Side-chain changes in a minibinder against Immunity protein 8

A tryptophan on a helix marks one end of the binding site on Immunity protein 8 of a polymorphic toxin system from Actinomycetes. From there the site crosses several strands to a loop rich in aromatic and acidic residues. All structures and binding effects described here are computed, and none is measured.

Target sequence: MINGGRAALKSLDLDPDPSTLPGDPSEFALIARMIVGPPDSPGEESFDVTVCSPEWLAKTCREVGGIYNARHHVVVRVEDFDVRKLRAWLAARVNEVEADTWSEIGERLGRVGYWEFEDYRT

Starting sequence of the 89-residue binder: MSLKDIHLRRVKFYLDRAERRIEKMAEEGKPSGSGPSPEELMEKFESRFKEYTEIKEAANSGSIDEMEEFEKKIDKLLFEMKELLKELQ

Backbone model:
């Protein structure tokens, strides 16, 4: 891994592709996958978040018994969903992260999304 | 998309990342000369992919119905996938 510095969002991939979602599903969810690294190198660290509607979250909470830990969720009303706005918002969350070591950067980004090395010490 | 679907898609993503890294290693001869061979790594990948498929089919058929049981199986598989990805660094 690299030494510390600043995190940069290298790419964002949405799964499923939003163009394949039903036209107005009030209960939508998708995964936003981010590749993150230092500004000056390609980086290959992966983080993801669940992007979901309030209605999806309420349904999910009921299904799991009424208490659900929505860690790494970003809630967006379906009528306000916009891939470019979402990308800009996520990039800002990533780009504001700065620390002395890459391990610390990864831990802080883990508060935003699931890090591929989360909880697995190297 | 359901919570179970989200978990399955996350695992599938890690499987796809591992496959791509193993394929790249095999093509380029990149930097693990003393570690496991691409063939050994592909065998590990295939075992994890089989586990993923079994969990997905069990969830779809209803033979894993409780979220807690499903999450335990998924967490174990995710841990094994993260170990595999670490070997590919």
């Amino acid at each position: 891994m690299i030494n510390g510095g600043r995190a940069a969002l290298k790419s964002l991939d949405l799964d499923p592709d939003p163009s394949t979602l039903p036209g107005d599903p009030s209960e939508f969810a998708l995964i936003a996958r981010m590749i993150v690294g230092p500004p000056d190198s390609p980086g290959e660290e992966s983080f993801d978040v669940t992007v979901c509607s309030p209605e999806w979250l309420a349904k999910t909470c009921r299904e799991v018994g009424g208490i659900y830990n929505a860690r790494h969720h970003v809630v967006v009303r379906v009528e306000d969903f916009d891939v470019r706005k979402l990308r800009a918002w996520l990039a800002a969350r990533v780009n504001e992260v700065e620390a002395d070591t890459w391990s610390e950067i990864g831990e802080r980004l883990g508060r935003v999304g699931y890090w591929e090395f989360e909880d697995y010490r190297t | 998309m359901s919570l179970k679907d989200i978990h399955l898609r996350r695992v599938k993503f890690y499987l796809d990342r591992a496959e791509r890294r193993i394929e790249k290693m095999a093509e380029e001869g990149k930097p693990s000369g003393s570690g496991p061979s691409p063939e050994e790594l592909m065998e590990k990948f295939e075992s994890r992919f089989k586990e993923y498929t079994e969990i997905k089919e069990a969830a779809n058929s209803g033979s894993i119905d409780e979220m807690e049981e499903f999450e335990k199986k998924i967490d174990k598989l995710l841990f094994e996938m993260k170990e595999l990805l670490k070997e590919l660094q």

The binder meets the target with its N-terminus and helices 1 and 3. Each trial modifies the parent sequence, meaning the best design up to that point. Residues belong to the binder unless assigned to the target.

Trial 1. Applied to the parent sequence, R10->L is predicted to disfavor binding. In helix 1, R10 forms a salt bridge with target D48 and lies against target Y114. The variant has no reliable pose, but leucine may suffer from removing the only charged partner of D48 in this sequence.

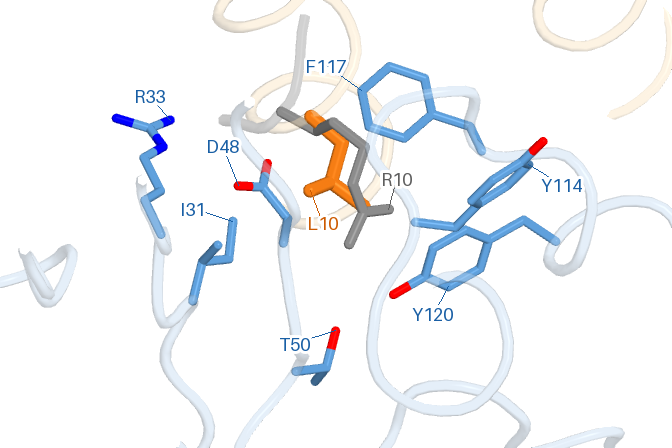
R10->L near target D48 and Y114, with the old side chain gray, the new one orange and target residues blue. The close-ups each come from a single predicted structure, whose polar contacts are dashed; the text goes by what most predictions agree on, which may be fewer bonds.

Trial 2. With R9->N, R10->E, F79->R and E83->M, the binder is predicted to underperform the parent sequence by a wide margin. It finds no dependable placement. The helix 1 arginines pair with target D15 and D48, so losing both and putting an acid near D48 plausibly outweighs the two helix 3 changes near target Y120.

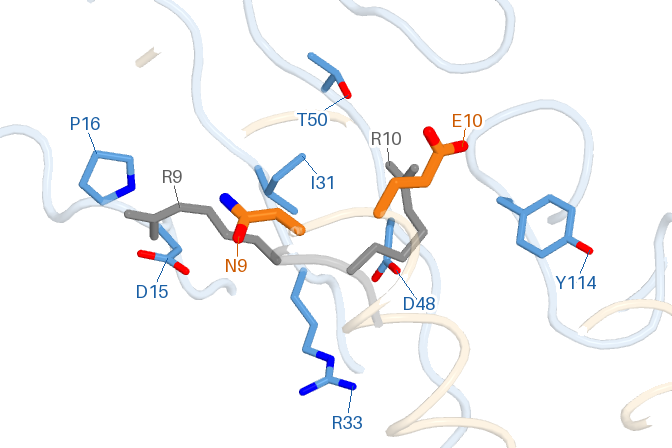
R9->N and R10->E with target D15, I31, R33 and D48.

Trial 3. Next to the parent sequence, the S2->G, L3->M, F13->R, R21->G variant is expected to bind much worse. Its position is uncertain. In the parent, S2 grazes target W56, L3 touches target T60 and Y68, F13 rests on target R33, and R21 pairs with target E116. Repulsion between R13 and target R33 is one possible cause, and a helix loosened by glycine is another.

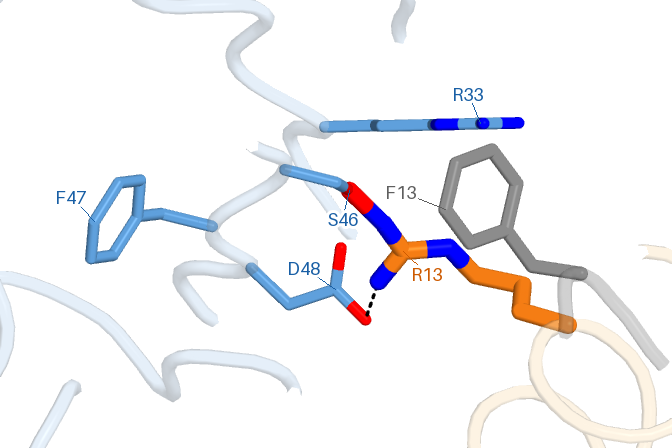
F13->R with target R33, S46 and D48.

Trial 4. R9->Q gives a predicted loss of affinity. R9 bridges to target D15, packs against target P16 and I31, and has a backbone hydrogen bond with target R33. Glutamine keeps only the I31 contact, suggesting that arginine's charge and reach matter here.

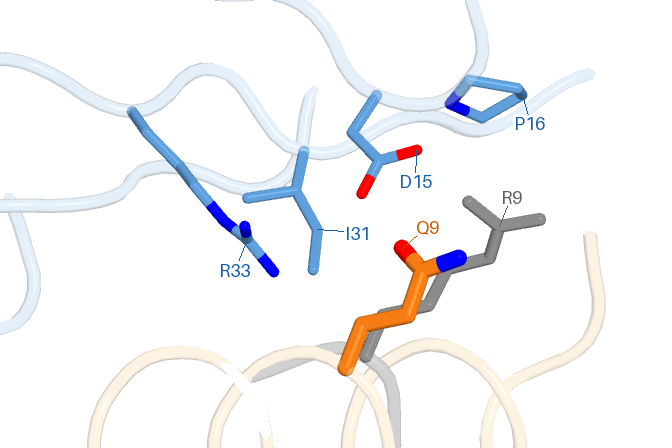
R9->Q with target D15, P16, I31 and R33.

Trial 5. In the calculations, L3->I, R9->Y, K86->I and Q89->I together weaken binding greatly. No trustworthy pose emerges. Tyrosine cannot reproduce the salt bridge to target D15, although disturbing L3 at target T60 and Y68, K86 at target Y120, or the marginal Q89 contact with target F117 may contribute.

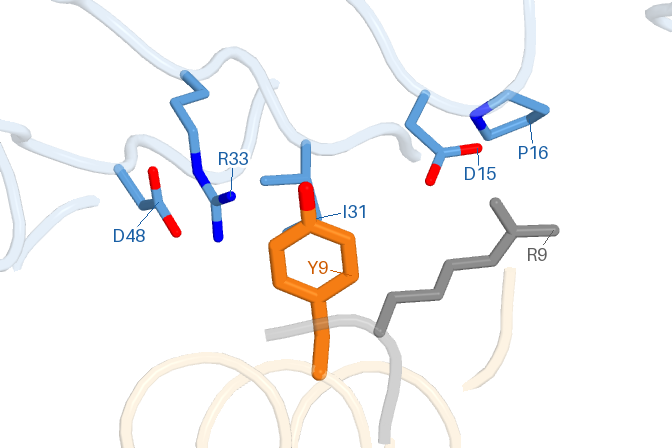
R9->Y with target D15, P16, I31 and R33.

Trial 6. Applied together, S2->Y, F13->Y, E83->A and K86->E strongly disfavor predicted binding. The complex is too uncertain to show why. S2 and F13 originally lie by target W56 and R33, and E83 and K86 by target Y120. Reversing the charge at 86 beside an acidic target loop could be costly.

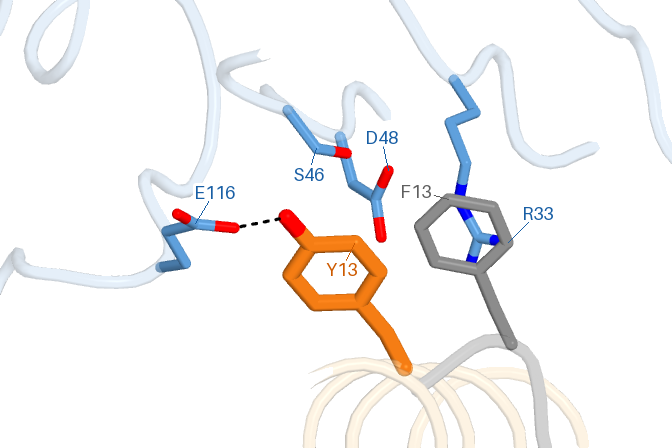
F13->Y with target R33, S46, D48 and E116.

Trial 7. With Y14->R, the binder is predicted to outperform the parent sequence by a wide margin. In helix 1, Y14 merely rests against target E116, whereas R14 forms a salt bridge with target D48. A long cation probably suits this acidic surroundings better than a ring. M1 also gains a backbone hydrogen bond with target E27 and L3 reaches target W56, while R9 loses contact with target I31. This variant becomes the parent sequence.

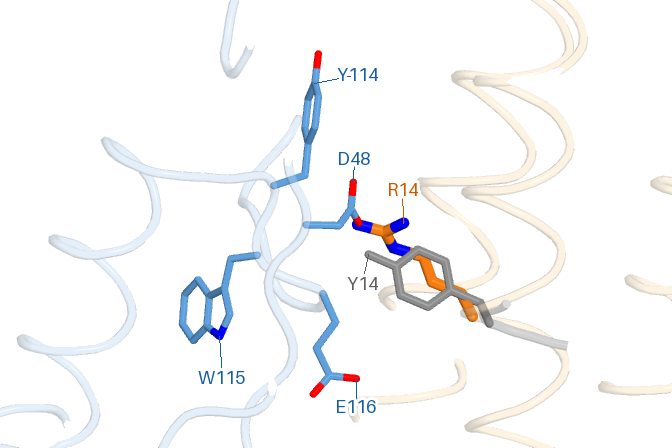
Y14->R with target D48, Y114 and E116.

Trial 8. Next to the parent sequence, the R10->M, L78->F, K82->S, Q89->R variant is expected to bind better. M10 trades polar bonds to target D48 and T50 for packing on target I31 and D48, perhaps affordable now that R14 also pairs with D48. In helix 3, F78 adds target Y114 to an existing contact with target Y120. S82 exchanges a salt bridge with target D119 for a hydrogen bond to the backbone of target E118, and terminal R89 gains a bridge to target E45. No single change can be credited, and all four are carried forward.

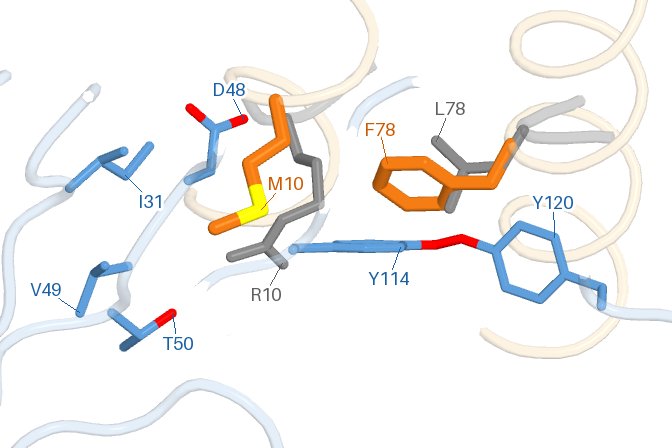
R10->M and L78->F with target I31, D48, Y114 and Y120.

Trial 9. M1->W, L3->Y, M67->L and L85->F give a large predicted loss of affinity. W1 leaves target I31 for target L21, P22 and A29, and Y3 swaps target W56 for target V64. L67 still touches target V64, and F85 adds target E116 to its contact with target F117. The larger rings may displace helix 1, since R9 loses its hydrogen bond with target R33.

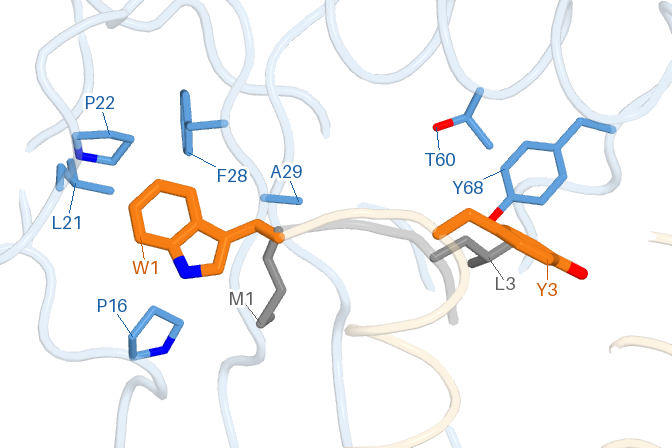
M1->W and L3->Y with target P16, L21, P22, A29, T60 and Y68.

Trial 10. In the calculations, R9->H, F78->W and F79->G weaken binding considerably. H9 offers target D15 a hydrogen bond in place of a salt bridge. W78 only brushes target Y114 and Y120, where phenylalanine packs, and G79 gives up target Y120 and R121. Both helices appear to lose support.

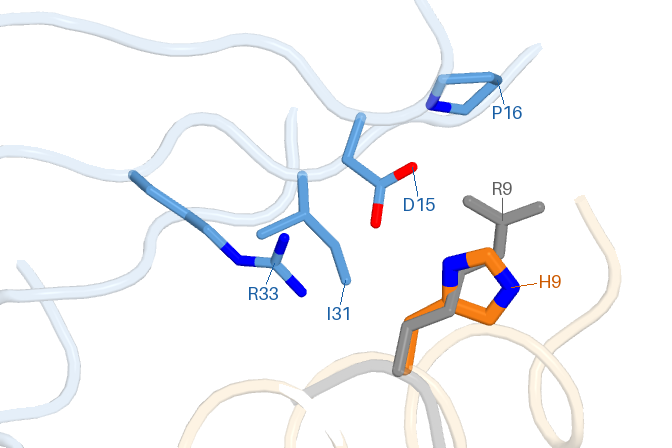
R9->H with target D15, P16, I31 and R33.

Trial 11. Applied to the parent sequence, I6->A, R9->W, F13->I and R89->M are predicted to disfavor binding heavily. The variant cannot be placed with confidence. The changes remove the cations facing target D15 and E45, the ring on target R33, and most of the side chain touching target I31 and W56. Any of these could be responsible.

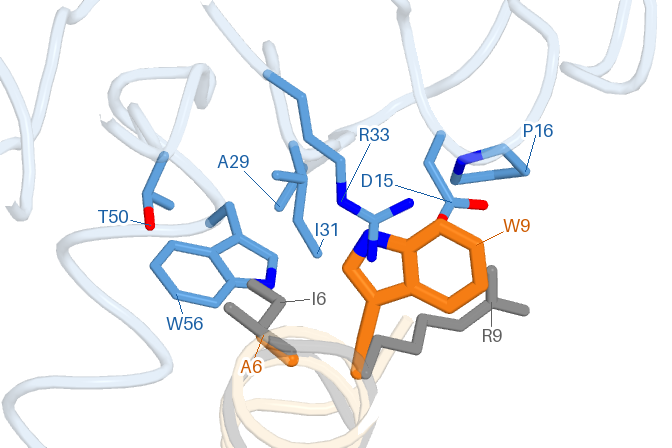
R9->W and I6->A, laid onto the earlier design's pose, with target D15, I31, R33 and W56.

Trial 12. With F13->L, M81->L and S82->K, the binder is predicted to underperform the parent sequence. L13 retains target R33 and adds target I31, while position 81 has no stable contact either way. K82 replaces serine's hydrogen bond with packing along the target loop and a bridge to target D119. The cost may lie elsewhere, as M1 and I6 lose target I31 and L3 loses target W56.

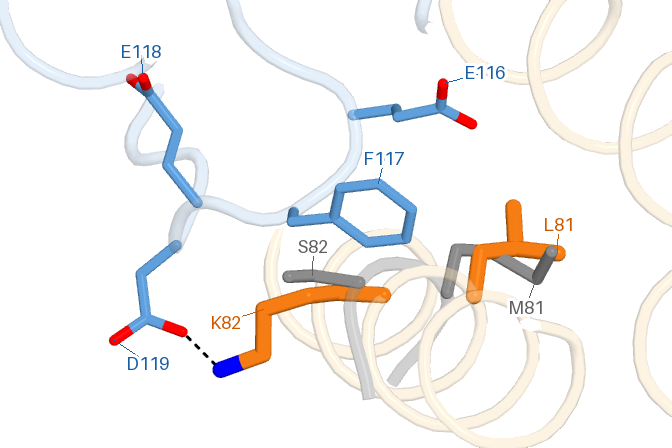
S82->K and M81->L with target E116, F117, E118 and D119.

Trial 13. Next to the parent sequence, the M1->I variant is expected to bind far worse. Isoleucine keeps target P16 and W56 and gains a backbone hydrogen bond with target A29, but both it and M10 lose target I31. An unbranched, flexible chain may fit this end of the site better.

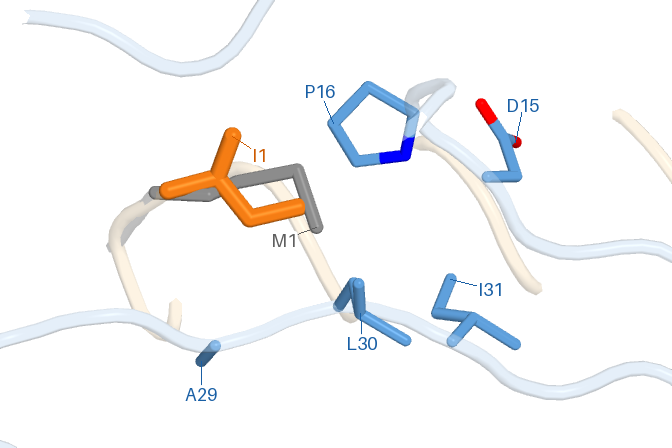
M1->I with target P16, A29, L30 and I31.

Trial 14. M10->Y gives a predicted loss of affinity. Tyrosine keeps target I31 and D48, reaches target Y114 and Y120, and hydrogen-bonds to target T50. However, R14 loses its bonds to target D48 and Y114, and R9 its bond to target R33. The ring seems to gain contacts at its neighbors' expense.

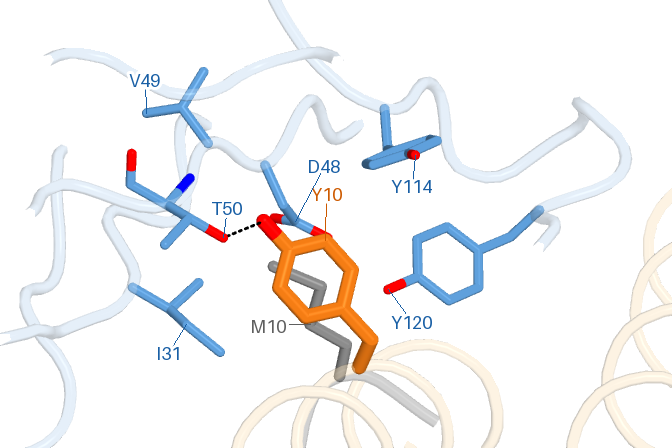
M10->Y with target I31, D48, T50, Y114 and Y120.

Trial 15. In the calculations, R9->A, F13->L and R17->A weaken binding sharply. The alanines forfeit salt bridges to target D15 and E116, and A17 also loses a hydrogen bond to the backbone of target E44. The binder shifts, with L13 spreading from target R33 toward target D48 and Y114. The two arginines probably help hold helix 1 in register.

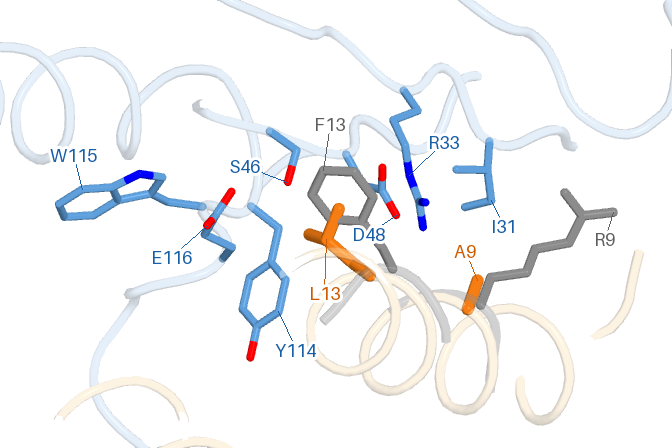
F13->L and R9->A with target I31, R33, D48 and Y114, the old binder laid onto the new pose.

Trial 16. Applied to the parent sequence, L85->D strongly disfavors predicted binding. Like leucine, this helix 3 aspartate touches target F117, but it brings a negative charge close to target E116. Repulsion is the likely cause.

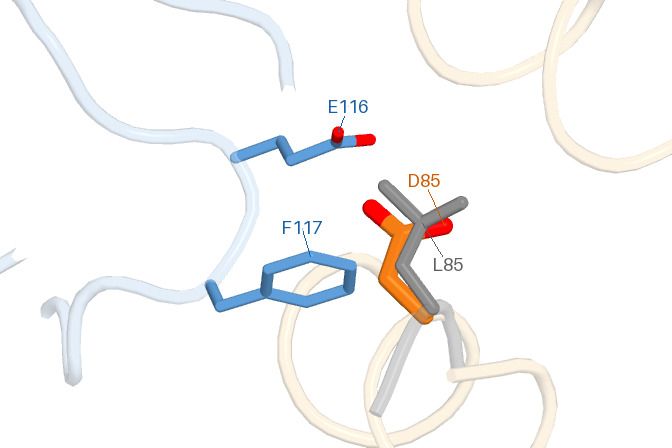
L85->D with target E116 and F117.

Trial 17. With L85->A, the binder is predicted to perform about like the parent sequence, which is retained. Alanine still touches target F117, and although R14 loses its bridge to target D48, it gains packing on target Y114. The aspartate penalty therefore seems to reflect charge more than lost bulk.

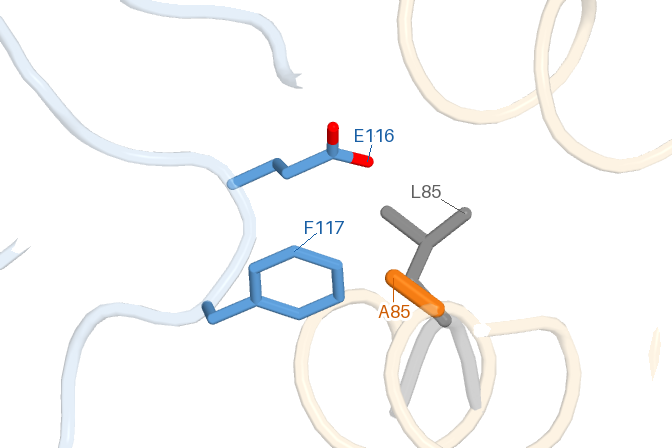
L85->A with target E116 and F117.

Trial 18. Next to the parent sequence, the R21->K, F79->Q, K86->Y variant is expected to bind better. In helix 1, K21 relinquishes arginine's bonds to target E44 and E116. In helix 3, Q79 moves from target Y120 and R121 to target D119, and Y86 adds target Y120 to its contact with target F117. S82 now bonds to the backbone of target E116, while R14 loses its bridge to target D48. Aromatic packing may offset the lost salt bridges, though no change is tested alone. All three are kept.

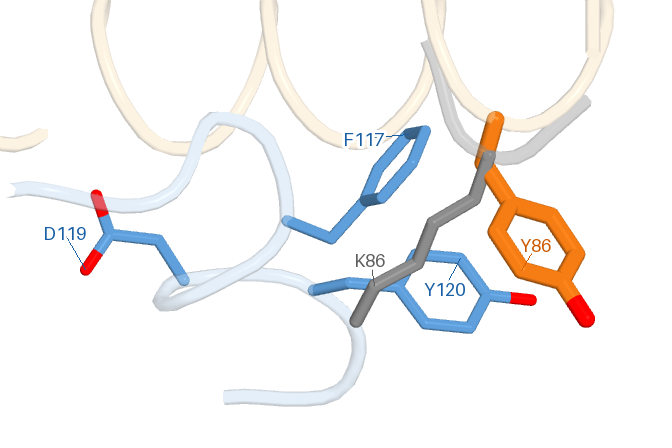
K86->Y with target F117, D119 and Y120.

The trial 18 variant is the best design overall, with a confidently modelled interface and predicted binding far better than that of the start.

Final sequence: MSLKDIHLRMVKFRLDRAERKIEKMAEEGKPSGSGPSPEELMEKFESRFKEYTEIKEAANSGSIDEMEEFEKKIDKLFQEMSELLYELR

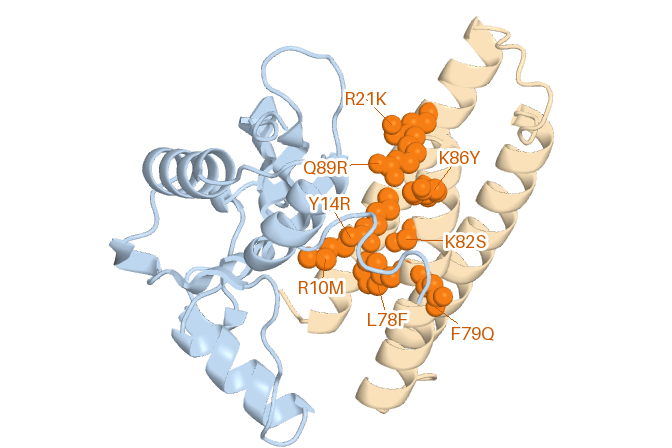
The final complex, with the target pale blue, the binder pale orange and side chains that differ from the start as orange spheres.

For this target, the predictions favor nonpolar side chains of moderate size at the N-terminal end, with M1, L3 and I6 covering target P16, I31, W56 and Y68. Along helix 1 they favor arginine at 9 for target D15, at 14 near target D48 and Y114, and at 17 for target E116. Between these, M10 covers target I31 and F13 rests on target R33. In helix 3, the favored combination places aromatic F78 and Y86 against target Y114, F117 and Y120, with small, polar S82 at the loop backbone and leucine or alanine at 85. The predictions argue against replacing R9, putting isoleucine at 1 or tyrosine at 10, and placing an acid beside target E116.